# Designing a nanobody against the IS30D transposase InsI

The target is the integrase catalytic domain of InsI, the transposase of Escherichia coli insertion sequence IS30D.

Target sequence: VNGTPIHERSRNIDNRRSLGHWEGDLVSGTKNSHIATLVDRKSRYTIILRLRGKDSVSVNQALTDKFLSLPSELRKSLTWDRGMELARHLEFTVSTGVKVYFCDPQSPWQRGTNENTNGLIRQYFPKKTCLAQYTQHELDLVAAQLNNRPRKTLKFKTPKEIIERGV

Starting nanobody, numbered sequentially along the chain: ELQLVESGGGLVQAGGSLTVSCAASGFTISTSNMGWSRQAPGKERELVAGILKDGDANYADTVKGRFTISRDNAKNTLYLQMNSLKPEDTAMYYCARIEPTPGGGPLSAGYWGQGTQVTVSG

All structures and outcomes here come from computational predictions of the interface, not from measurements.

## CDR1 and CDR2 beside the target helix

Is N33R+N58A an upgrade or a downgrade? A slight predicted upgrade. In CDR1, N33 hydrogen-bonds to the backbone of target V94, whereas the longer arginine reaches that of S95. In CDR2, alanine gives up N58's hydrogen bond to target K99 and only grazes L90 and T93. Either change could be responsible, and both carry forward into the parent, the best design so far.

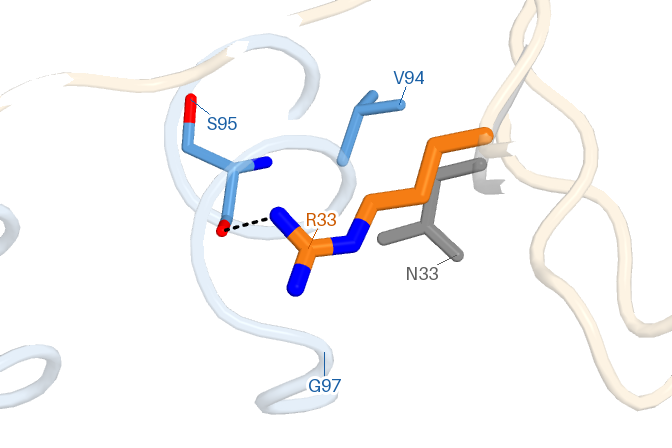
N33R beside target V94, S95 and G97, with the old side chain gray, the new one orange and target residues blue. Each close-up shows one of several predicted models, with close polar atoms joined by dashes; the discussion ignores those that don't recur across predictions.

What happens to predicted affinity with K53L+A58Q? It falls. CDR2 position 53 has no lasting target contact with either side chain. Glutamine 58 rests against target T93, but binder R33 loses its bond to the target's S95 backbone, so the extra bulk may shift the binder.

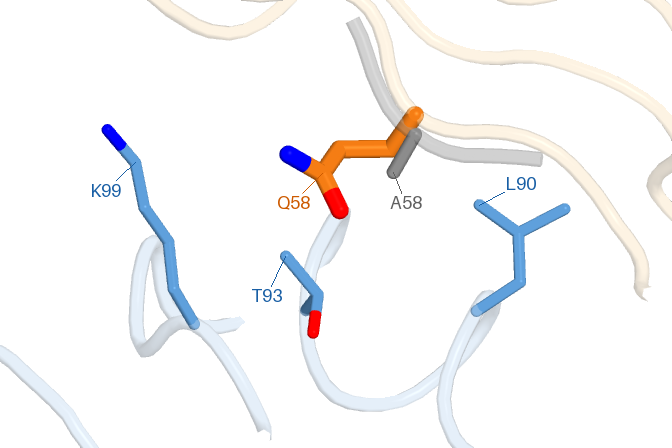
A58Q near target L90, T93 and K99.

After M34W+A58L, how does the binder compare with the parent? It is predicted to bind worse. Tryptophan in CDR1 only brushes target V94, and leucine settles against target T93. Meanwhile, framework D61 loses its hold on target N2 and H89. Again, a closer fit to T93 comes with losses elsewhere.

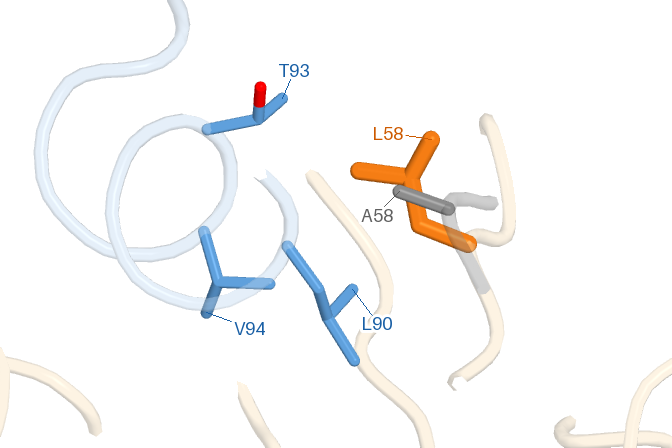
A58L near target L90, T93 and V94.

Does the nanobody bind better with Y59E+T101K? No, slightly worse in the prediction. Both positions are peripheral: binder residue 59 still skims target L90 but leaves H89, and CDR3 residue 101 trades a faint contact with target D65 for one with L68. Framework L47 also comes away from target E91, which may explain the small cost.

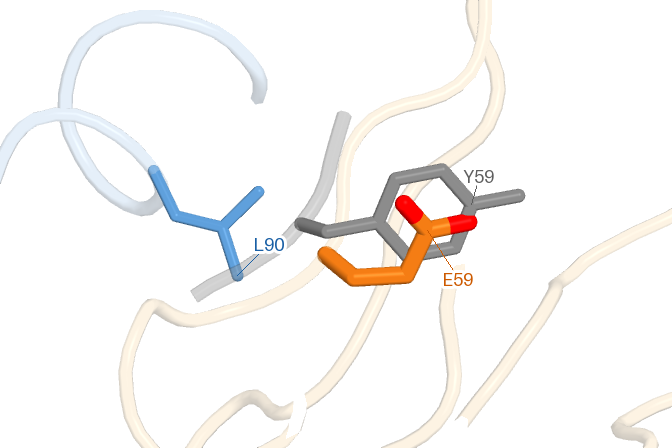
Y59E beside target L90.

How does G50W+P102H alter the interaction? The predicted interaction is greatly diminished, and the binder can no longer be placed reliably. In the parent, CDR2 G50 lies lightly against target L90 and V94, and CDR3 P102 near target D65. Glycine has no side chain, so tryptophan may simply not fit in its place, though this round cannot separate the changes.

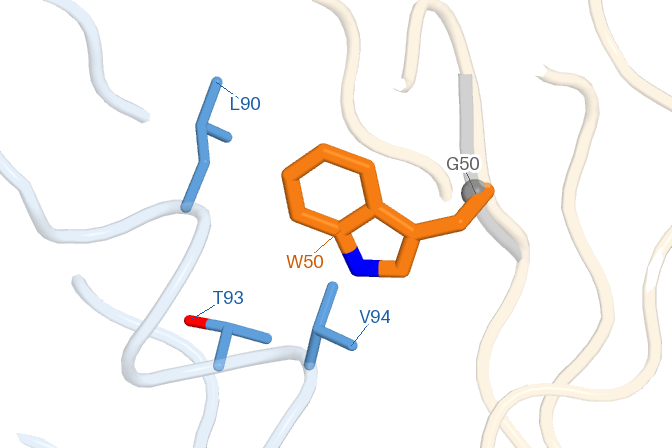
G50W with target L90, T93 and V94, the old binder laid onto the new pose.

## CDR3 and the surface around target V94

Is P100S+P106N an upgrade or a downgrade? A slight downgrade, as modelled. Serine 100 replaces proline's packing against target S95 with a hydrogen bond to its backbone, and also meets L68. Asparagine 106 loosens the contact with target E91. Prolines restrict a backbone, so losing them may leave CDR3 less well shaped for binding.

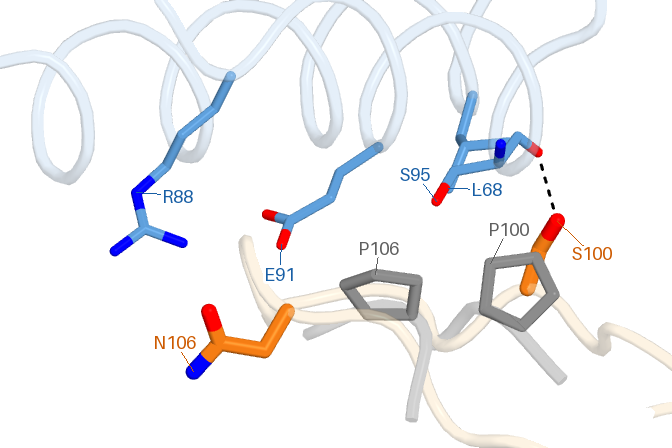
P100S+P106N among target L68, R88, E91 and S95.

Where does predicted affinity go with R33T+G50M? It falls sharply, and no trustworthy binding arrangement emerges. Threonine is probably too short to reach the target's S95 backbone as arginine does, while methionine puts bulk where glycine sits close to target L90 and V94. Crowding at binder position 50 is again a plausible cause.

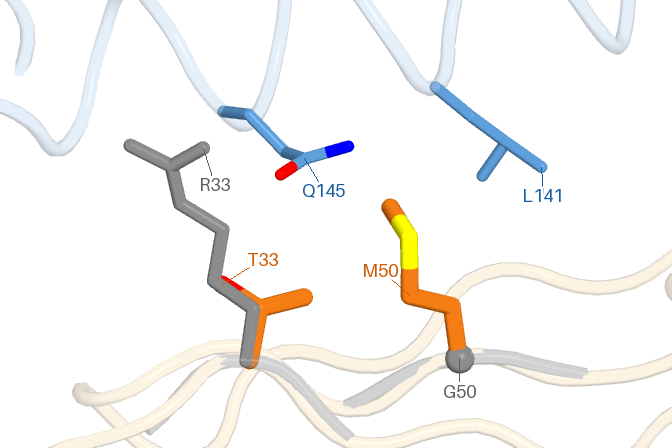
R33T+G50M with target L141 and Q145, the old binder laid onto the new pose.

How does a binder carrying I98M+P102H compare with the parent? It is expected to bind worse. Methionine still lies against target V94, and histidine, like proline, only grazes target D65. However, CDR3 prolines 100 and 106 lose their packing against target S95 and E91, suggesting a rearranged loop. P102H leaves the binder docked here, which points to G50W as the larger problem in their shared round.

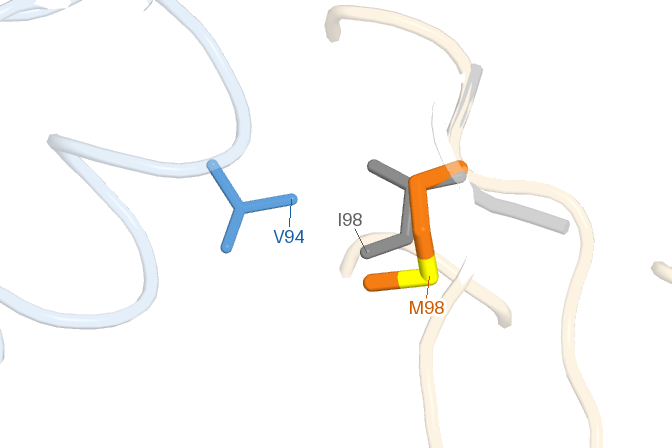
I98M beside target V94.

## CDR2 at target K99, and the neighboring loops

Does D56Y+Y59L+P106Y make the nanobody bind better? Yes, predicted binding improves, and this variant becomes the parent. CDR2 position 56 gives up its salt bridge to target K99, but tyrosine lies against K99 and T93 and hydrogen-bonds to T4. An aromatic ring suits lysine's long hydrocarbon stem. Binder residue 59 stays marginal, while tyrosine 106 loses proline's packing against target E91.

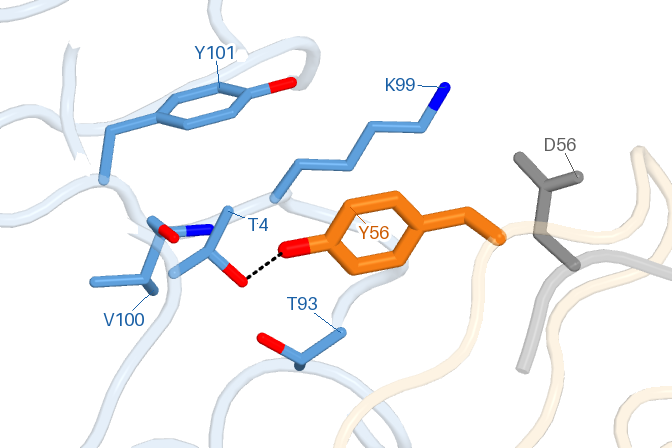
D56Y among target T4, T93, K99, V100 and Y101.

What does L59Y+Y106P do to the interaction? It slightly enhances the modelled interaction, giving a new parent. Binder residue 59 skims target H89 and L90 either way, whereas the restored proline fits against target E91 and V94. These reversions leave only D56Y from the previous round, isolating it as a predicted gain. The parent now carries N33R+D56Y+N58A.

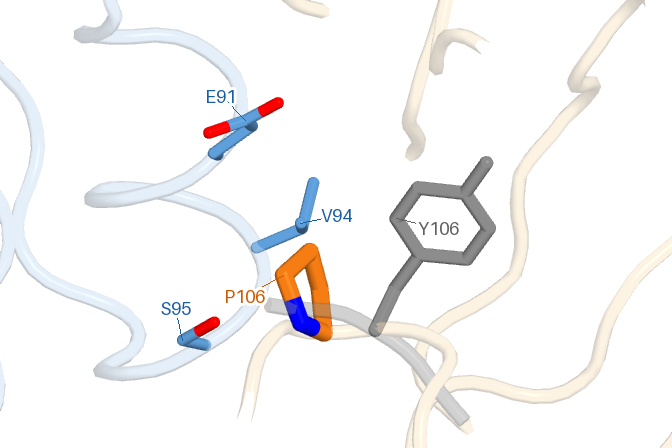
Y106P beside target E91, V94 and S95.

Is L52I+P106T an upgrade or a downgrade? A predicted downgrade. Isoleucine keeps leucine's contacts with target T93, G97 and K99. Threonine keeps target E91 and adds hydrogen bonds to target N60 and S95, but no longer presses on V94. Binder R33 also loses its bond to the V94 backbone. The new polar contacts apparently do not make up for these losses.

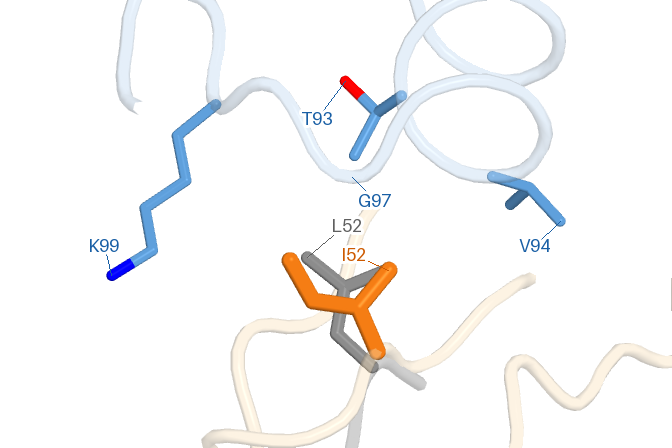
L52I among target T93, V94, G97 and K99.

How does predicted affinity respond to R33Q+G105S+G110S? It holds steady, and the parent stays. Glutamine loses arginine's hydrogen bonds to the target backbone at V94 and S95, but also removes a positive charge from beside target R75, so the effects may cancel. Neither CDR3 serine makes a lasting target contact.

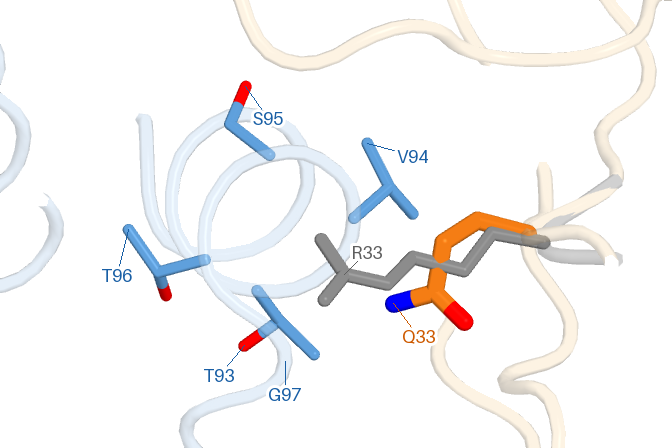
R33Q beside the target stretch from T93 to G97.

Following G50H+P106S, how does the binder compare with the parent? It is predicted to bind far worse, with no dependable placement on the target. Serine removes the proline ring that meets target E91 and V94, and histidine adds bulk near target L90 and V94. Other replacements of binder P106 stay docked, so suspicion falls mainly on position 50.

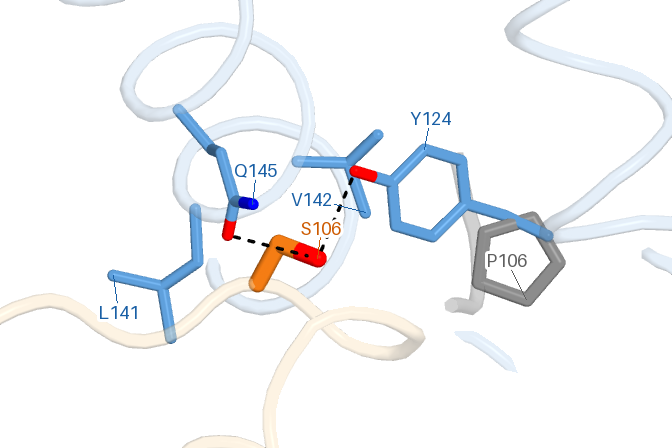
P106S with target Y124, L141, V142 and Q145, the old binder laid onto the new pose.

## CDR3 between target D65 and S95

Is binding better with P100L+G103K? No, it is computed to be worse. Leucine only brushes target S95, where proline fits snugly. Lysine might seem a match for the acidic target D65, yet it forms no salt bridge, and glycine's backbone hydrogen bond to D65 disappears. That bond may need a loop shape that glycine adopts most easily.

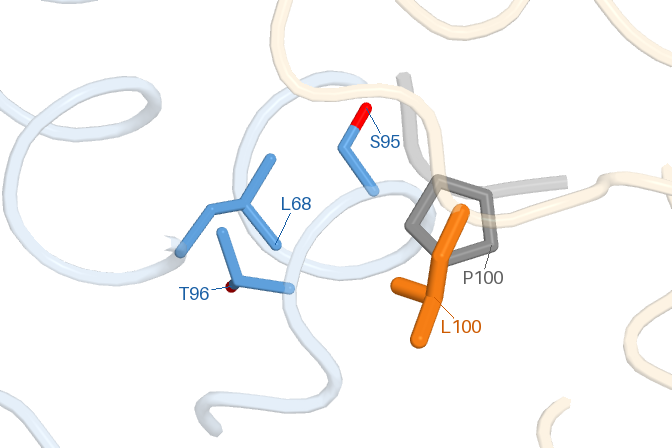
P100L near target L68, S95 and T96.

How does D54Q+P106T affect the interaction? The predicted interaction is diminished. Neutral glutamine in CDR2 cannot keep aspartate's salt bridge to target K99, and threonine again holds target E91 without V94. Binder L52 also slips off target T93 and K99, and binder Y56 loses its bond to target T4, so the cost may be spread across both loops.

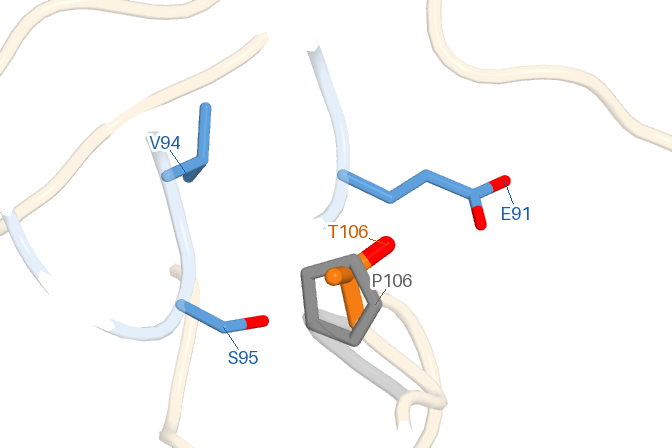
P106T beside target E91, V94 and S95.

Is I98M+G103F an upgrade or a downgrade? A downgrade in the prediction. Methionine again preserves the contact with target V94, but phenylalanine loses the backbone bond to target D65 and finds no steady partner. Binder P106 moves from target E91 and V94 to Q61, suggesting that CDR3 is displaced.

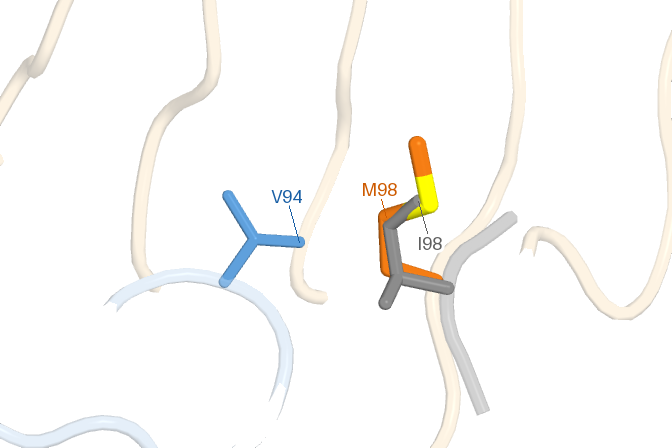
I98M next to target V94.

## CDR2 along target T93, G97 and K99

What becomes of predicted affinity with Y56D+A57G? It falls steeply. Aspartate regains the salt bridge to target K99 but loses tyrosine's bond to T4, and binder L52 leaves target G97. Binder position 57 has no steady target contact before or after, so any harm from glycine is probably indirect, perhaps through a floppier CDR2.

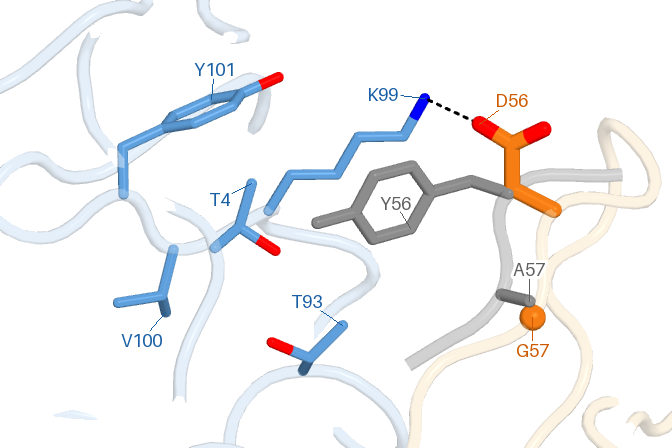
Y56D+A57G near target T4, T93, K99, V100 and Y101.

With L52S+P100T+G103S, how does the binder compare with the parent? It is expected to bind far worse. Serine 52 meets target V94 in place of leucine's broad contact with T93, G97 and K99. In CDR3, the packing against target S95 and the bond to D65 both go, and framework L47 leaves target E91 and V94. The losses are too widespread to assign to one change.

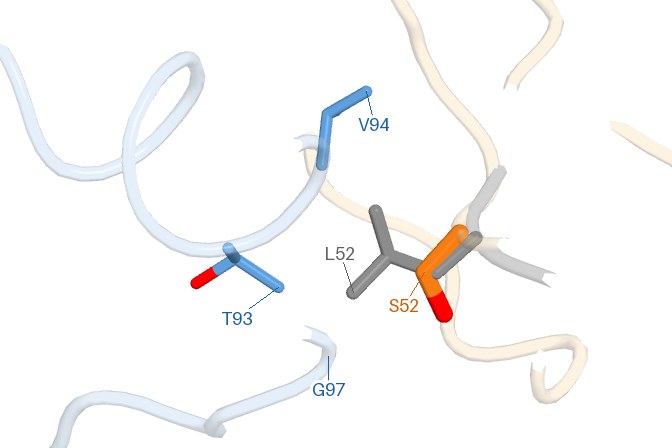
L52S with target T93, V94 and G97, the old binder laid onto the new pose.

Does the nanobody bind better with Y56D+P106V? No, predicted binding is worse. Valine covers target E91 and V94 as proline does, and adds S95. Aspartate again exchanges the bond to target T4 for a salt bridge to K99, while binder L52 loses target T93 and K99. This fits a preference for tyrosine at 56, though valine may share the blame.

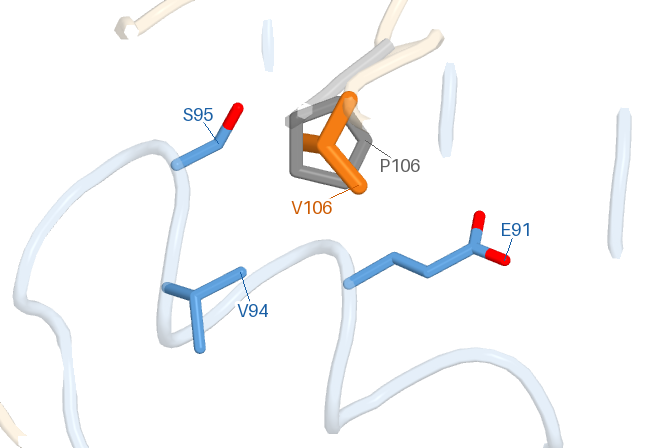
P106V beside target E91, V94 and S95.

## The whole interface

The best design overall carries N33R+D56Y+N58A. It is predicted to bind far better than the starting nanobody, with moderate confidence in the modelled interface.

Final sequence: ELQLVESGGGLVQAGGSLTVSCAASGFTISTSRMGWSRQAPGKERELVAGILKDGYAAYADTVKGRFTISRDNAKNTLYLQMNSLKPEDTAMYYCARIEPTPGGGPLSAGYWGQGTQVTVSG

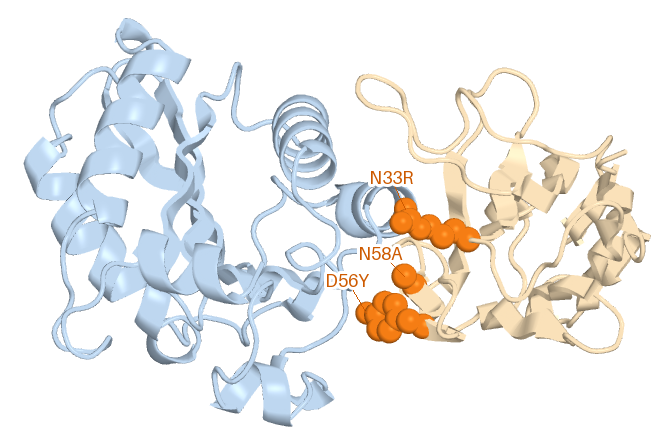
The final complex, with the target pale blue, the binder pale orange and side chains that differ from the start as orange spheres.

The predictions favor a close, largely nonpolar fit over the target helix from L90 to S95, supplied by binder L47, L52, I98, P100 and P106. At target K99, they favor tyrosine at binder position 56, which also reaches target T4, with D54 providing the opposite charge. This tyrosine is the only change whose benefit is isolated. Around the edges, framework D61 and K64 hold the target's N-terminal loop, while binder P102 meets target L68 and binder G103 bonds to target D65. Binder R33 bonds to the target backbone, although a variant with glutamine there fares similarly.

The cautions are less certain because they come from combined changes. Above all, the predictions favor keeping glycine at binder position 50, where every bulky replacement accompanies a loss of reliable docking. They also favor a small residue at 58, leucine at 52, isoleucine at 98, and leaving G103 and the CDR3 prolines in place. Added bulk or hydrogen bonds tend not to improve predicted binding when they unsettle the existing fit.